Side-chain changes in a minibinder against dihydroneopterin aldolase

Target, dihydroneopterin aldolase from Anaplasma phagocytophilum: MVFQLNIEDLVVFMCIGVYNWERIIKQKVYVSINVTYSSEQGGEFLDYDTFSQRIIELLTAKDYLLLEDAISDVISFIVLEHETTLACEVKIYKPVVSFLRDSKSISISAIWNKDR

Starting minibinder, 79 residues: SRAERVAALNAKFKAKLDSAKAKLKKLADRSAEARKLLKSADKLEKVIKGLGDNEEKLVEMIVYVDDLVENVEIAVAAN

Predicted starting complex, target first:
Amino acid sequence: MVFQLNIEDLVVFMCIGVYNWERIIKQKVYVSINVTYSSEQGGEFLDYDTFSQRIIELLTAKDYLLLEDAISDVISFIVLEHETTLACEVKIYKPVVSFLRDSKSISISAIWNKDR
Amino acid sequence: SRAERVAALNAKFKAKLDSAKAKLKKLADRSAEARKLLKSADKLEKVIKGLGDNEEKLVEMIVYVDDLVENVEIAVAAN
């Protein structure tokens, strides 16, 4: 049977960015995760509290320069920890405030597929 | 005016940072996290002071001041 686990807007306080002020404090970001997996025994992914906590711990364990690197680490964790994963998408959204109001946020997403 | 907007931003930053630092000083003797956040608040103040009257850059600092305040609230709640 094929299942989808959706975690929307998981709040993480992490160090992210290249500018000096971005590295002074942990910034509030939002992580959204969709995992498509197959399971004959079902429920191995259903411990979402533990799964979410491990994602938070992963992202807070080191300082990131690029959101792409953070996303790569999350995808690698999911794929390596859960061999039944068929696809996953991870998005990280970082709120920003701009004087010119060109953008209210910056977000990066990546998609991983087992057959690719 | 631009001068009035810059003054308002700096006043808001000062109010938030002064309040955050006051809460952290109450915790500094028993919380390493509070001591780290105090240093971060001081560094953030220096960055803001270095921006002078650059309204564009000051507006960008709003989110970082608010993130600091939220980190402080988390530290207070943990103690």

The target site combines helical residues (W21, I24), strand residues (F13, Q27, K28) and loop residues (I25, K26, F99). Binder helix 3 runs across it from F99 to F13, while helix 2 lies beside W21 and I24. All structures and binding outcomes here come from computation, with no experimental measurement. Each step changes the current lead, initially the starting design.

Step 1. Y64S replaces a helix 3 tyrosine that rests against target W21, E22 and Q27 and hydrogen-bonds to E22. With this change, predicted affinity decreases sharply. The variant has no reliable placement on the target, so the loss of the ring cannot be separated from any effect of serine itself.

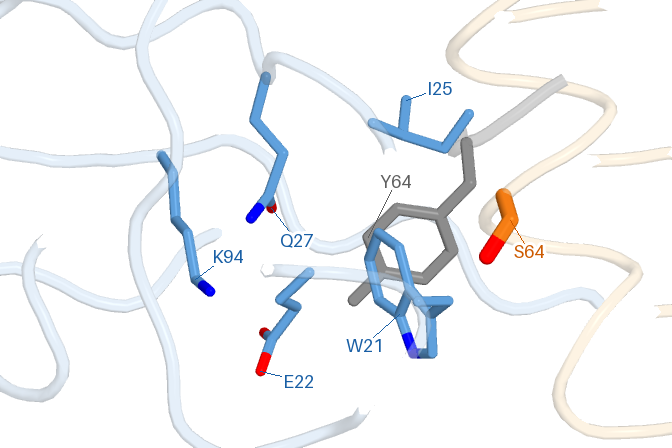
Y64S near target W21, E22 and Q27, with the old side chain gray, the new one orange and target residues blue. Dashes in these pictures mark polar contacts in a single prediction; some don't hold up in repeat predictions, and the text doesn't count them.

Step 2. N71Q lengthens a helix 3 amide that hydrogen-bonds to the backbone of target K26. The binding outlook is likely positive, and the variant becomes the current lead. Q71 keeps the bond and reaches target F13, while binder D67 gains packing and a backbone hydrogen bond at target K28. The extra methylene probably lets the helix seat better.

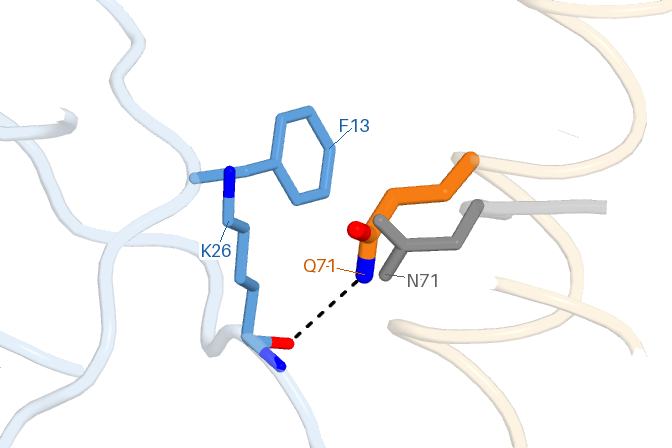
N71Q with target F13 and K26.

Step 3. Q71M exchanges that glutamine, which touches target F13 and bonds to the K26 backbone, for a nonpolar residue. The result is likely a far poorer binder than the current lead. M71 contacts both residues but forms no hydrogen bond. Binder Y64 gains target I25, but S40 loses its bond to target I24 and D67 its contact with target Q27. Packing apparently cannot replace the amide.

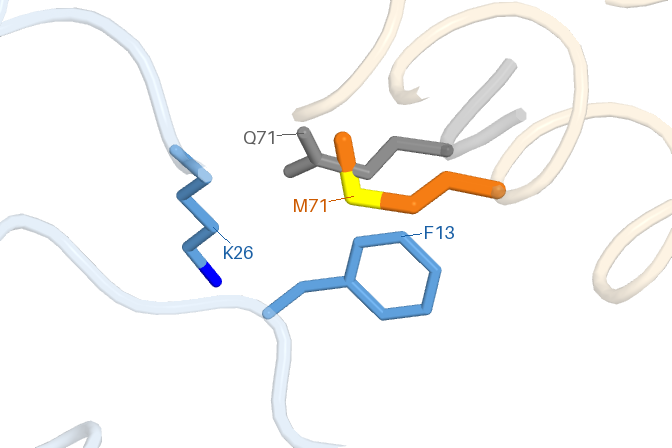
Q71M with target F13 and K26.

Step 4. E56P alters a glutamate early in helix 3 that lies against target F99. Should the binder carry it, affinity is expected to hold steady, and the current lead stays. Proline still meets F99, suggesting that this contact needs no charge.

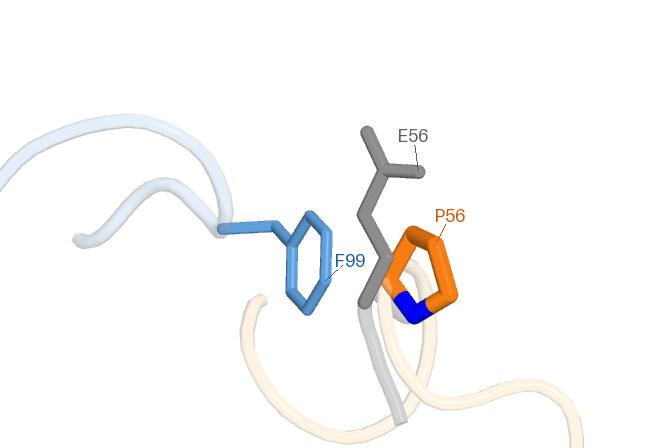
E56P beside target F99.

Step 5. I74R puts arginine in place of a helix 3 isoleucine that touches target F13. Carrying it, the binder forms a predicted interaction far weaker than that of the current lead. No dependable bound structure emerges. A long, charged side chain is plausibly a poor substitute for compact hydrophobic packing against this ring.

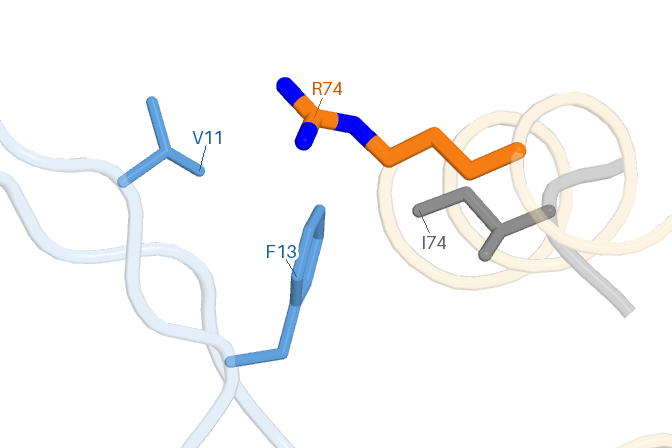
I74R with target V11 and F13.

Step 6. E70M replaces a helix 3 glutamate that contacts target F13 and K28 and forms a salt bridge with the lysine. In that event, modelled affinity drops steeply. The variant's contacts are uncertain, but methionine cannot pair with a positive charge, which may explain the loss.

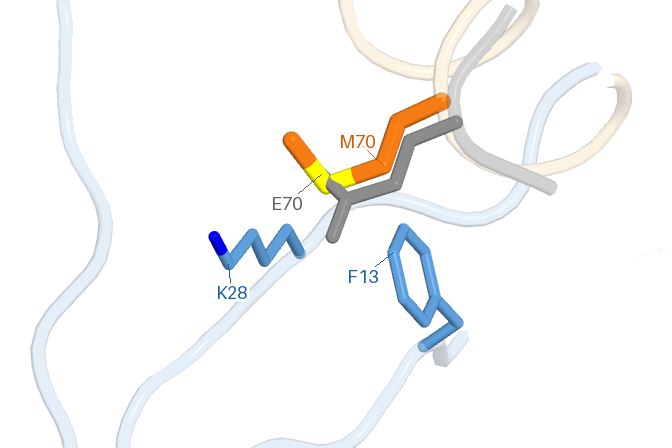
E70M with target F13 and K28.

Step 7. E70R reverses the charge of the same glutamate, next to target F13 and K28. The computed binding outlook is strongly negative. The binder's position is unresolved, and repulsion between arginine and K28 is a reasonable inference.

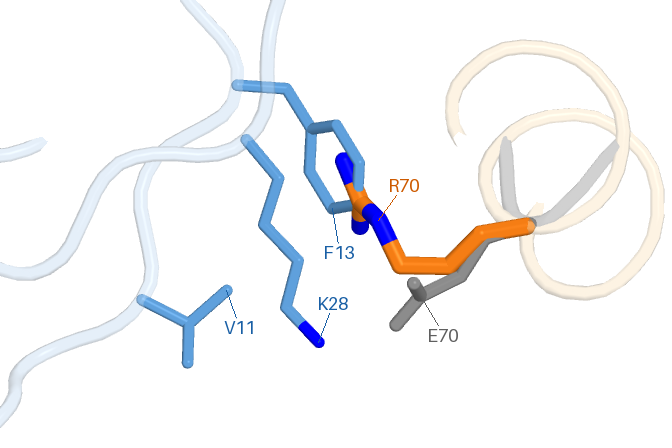
E70R overlaid on the earlier design's pose, with target V11, F13 and K28.

Step 8. D67S shortens a helix 3 aspartate that sits against target Q27 and K28 and hydrogen-bonds to the K28 backbone. This likely gives a much poorer binder than the current lead. S67 bonds to the target K26 backbone instead, and binder V63 gains target V96 and V97. These additions seem not to make up for the aspartate's fit against the strand.

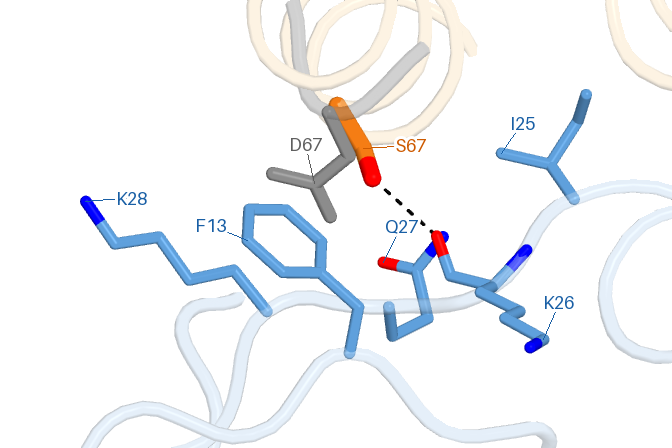
D67S with target K26, Q27 and K28.

Step 9. L44T changes a helix 2 leucine in contact with target I25. Should the binder carry it, affinity is predicted to fall a long way. The complex cannot be modelled with confidence. Threonine is shorter, more polar and less suited to a helix, so it may weaken both the contact and helix 2.

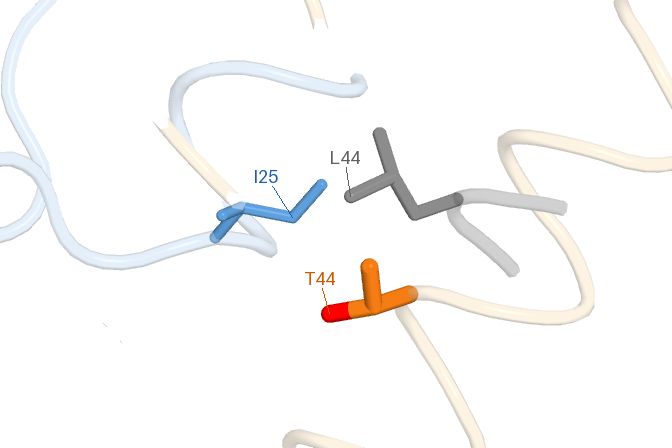
L44T beside target I25.

Step 10. Q71R substitutes arginine for the glutamine that meets target F13 and the K26 backbone. The modelled interaction is much weaker than that of the current lead. No trustworthy contacts can be assigned. Arginine can donate hydrogen bonds, but its size or charge probably does not suit this position.

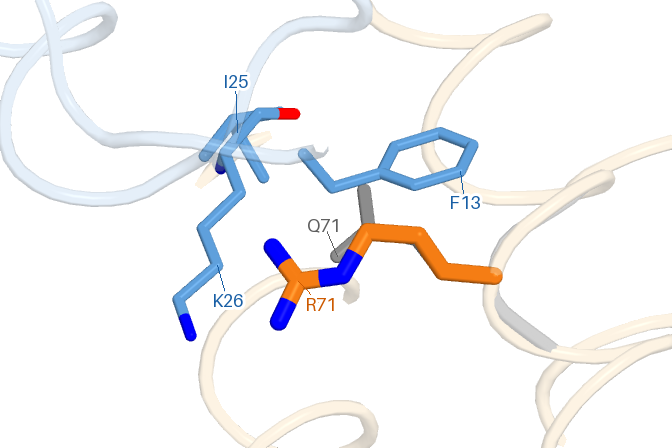
Q71R overlaid on the earlier design's pose, with target F13, I25 and K26.

Step 11. E70G removes the side chain that touches target F13 and pairs with K28. With glycine here, affinity is expected to decrease greatly. The bound arrangement is again uncertain. Glycine may loosen the helix, but the common factor with methionine and arginine is the missing negative charge.

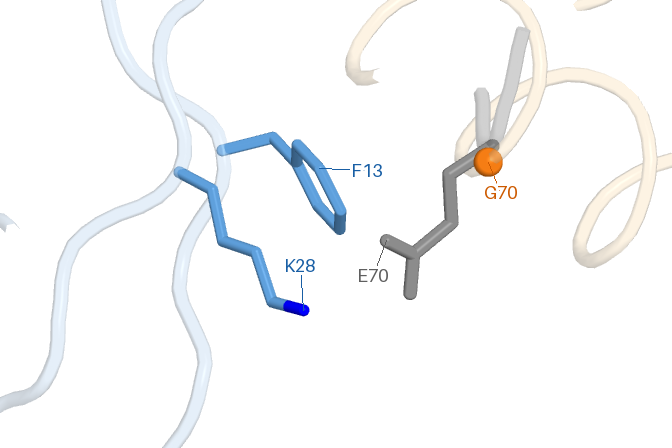
E70G with target F13 and K28.

Step 12. D67A strips the carboxylate from the aspartate that lies on target Q27 and bonds to the K28 backbone. The binding outlook is likely negative. A67 only grazes target F13, K26, Q27 and K28. Binder V63 and Y64 gain target V97 and I25, respectively, but S40 and Q71 lose their bonds to the target backbone. The aspartate may therefore help hold other contacts in position.

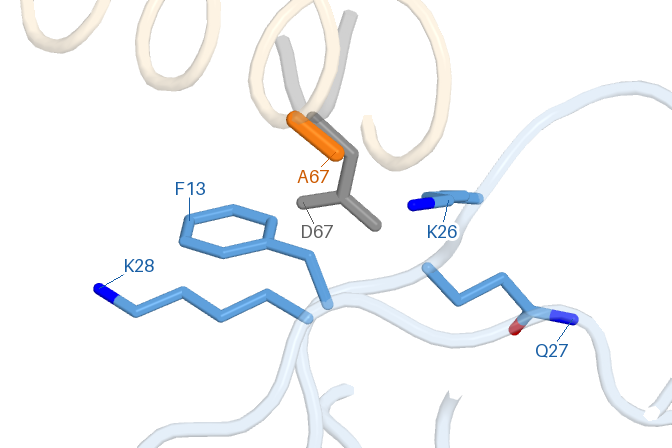
D67A with target F13, K26, Q27 and K28.

Step 13. Y64P replaces the tyrosine, which in the current lead touches target W21, E22 and Q27 and hydrogen-bonds to W21 and E22. The variant is likely a better binder and becomes the current lead. P64 retains only W21, but binder V59 gains target V97, and V63 gains target V96 and V97. Proline usually disrupts helices, yet here it may adjust helix 3 toward this hydrophobic patch. Given the serine result, smaller size alone is an unlikely explanation.

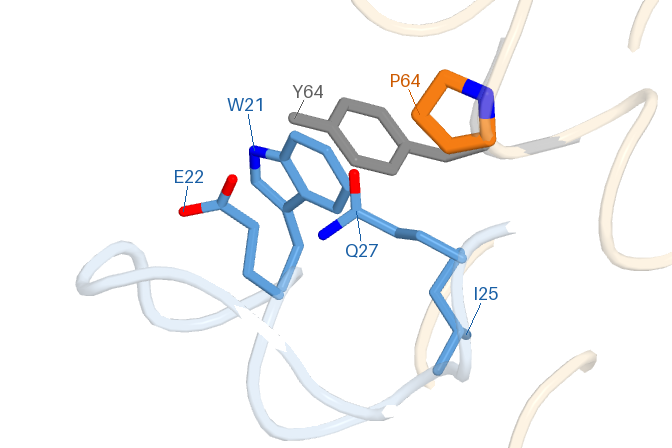
Y64P with target W21, E22, I25 and Q27.

Step 14. V63K puts lysine in place of the helix 3 valine now resting on target V96 and V97. Should the binder carry it, computed affinity holds about steady, and valine is kept. K63 bonds to the target K28 backbone and touches P95. Binder P64 gains target I25, while V59 loses target V97. The gains and losses appear to cancel.

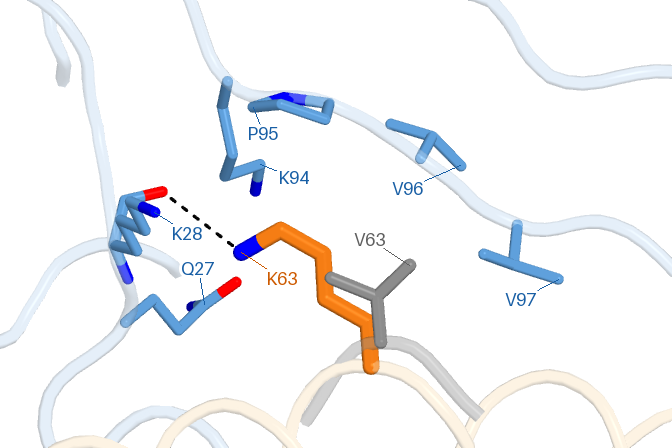
V63K with target K28, P95, V96 and V97.

Step 15. D67K reverses the charge of the aspartate that contacts target Q27 and K28. Carrying it, the binder forms a far weaker predicted interaction than the current lead does. It settles into no convincing orientation. Lysine probably forfeits the backbone bond and brings a like charge close to K28.

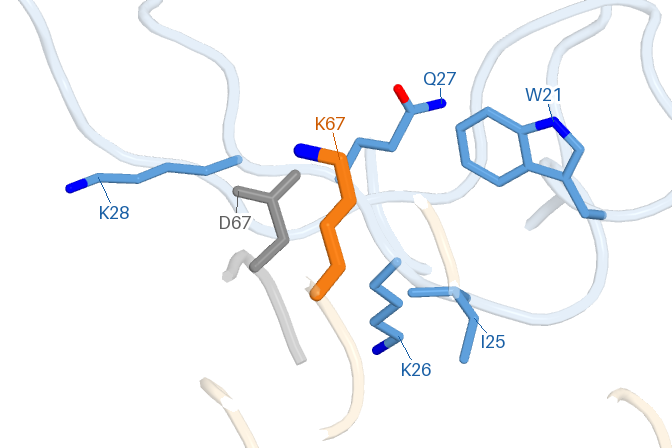
D67K with target K26, Q27 and K28.

Step 16. K43V replaces a helix 2 lysine that leans on target I24. With this change, predicted affinity increases, and the variant becomes the current lead. V43 contacts target I25 instead, and binder S40 loses its bond to the I24 backbone. A compact nonpolar side chain seems to suit this isoleucine surface well enough to outweigh that loss.

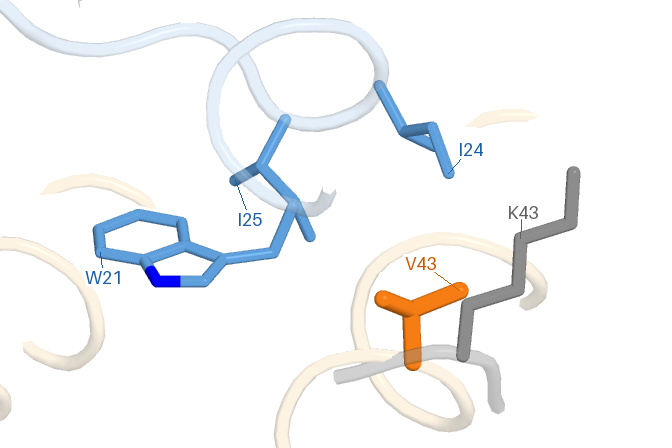
K43V with target W21, I24 and I25.

Step 17. D67E adds a methylene to the aspartate that touches target Q27 and K28 and bonds to the K28 backbone. The predicted binding outlook is strongly negative. E67 keeps the same charge and contacts, so these do not explain the result. The longer side chain may fit only with strain.

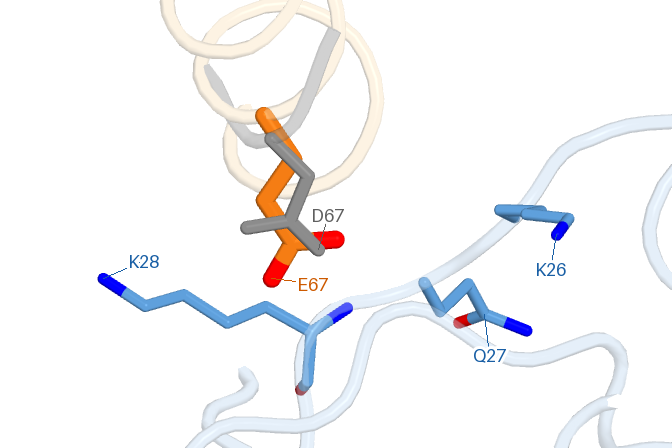
D67E with target K26, Q27 and K28.

Step 18. D67S, now in a binder carrying P64 and V43, again replaces the aspartate at target Q27 and K28. The variant is likely a far poorer binder than the current lead. S67 keeps the K28 backbone bond this time but loses the packing against both residues, suggesting that the bond alone is insufficient.

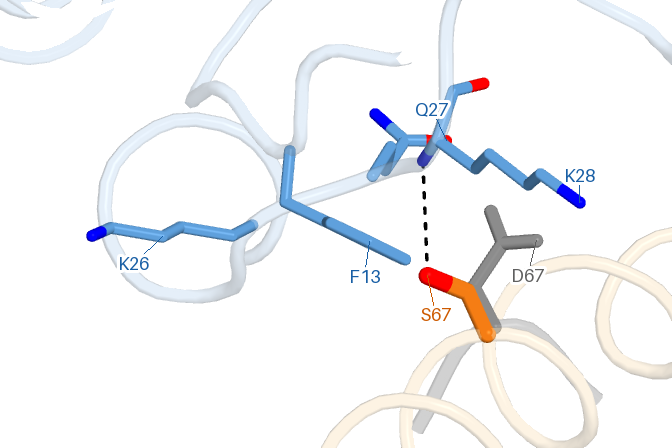
D67S with target F13, K26, Q27 and K28.

The best design overall carries N71Q, Y64P and K43V. Its interface is modelled with confidence, and it is predicted to bind far better than the starting design.

Final sequence: SRAERVAALNAKFKAKLDSAKAKLKKLADRSAEARKLLKSADVLEKVIKGLGDNEEKLVEMIVPVDDLVEQVEIAVAAN

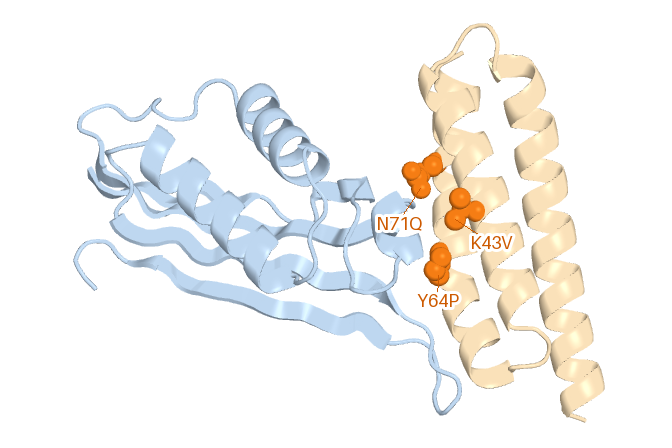
The final complex, with the target pale blue, the binder pale orange and side chains that differ from the start as orange spheres.

For this target, the predictions favor a closely fitted polar group on binder helix 3: aspartate at 67 against target Q27 and the K28 backbone, glutamate at 70 paired with the K28 charge, and glutamine at 71 reaching both the K26 backbone and F13. Nonpolar contacts surround it. Binder I74 covers target F13, V43 and L44 meet target I25, and P64 sits on target W21, apparently helping binder V59 and V63 reach the target stretch from P95 to F99. Binder positions 56 and 63 are more tolerant, accepting proline and lysine, respectively.

The predictions disfavor positive charge at binder positions 67, 70, 71 and 74, loss of the acid at 70 or the amide at 71, threonine at 44 and serine at 64. They also disfavor every tested replacement of D67, even glutamate.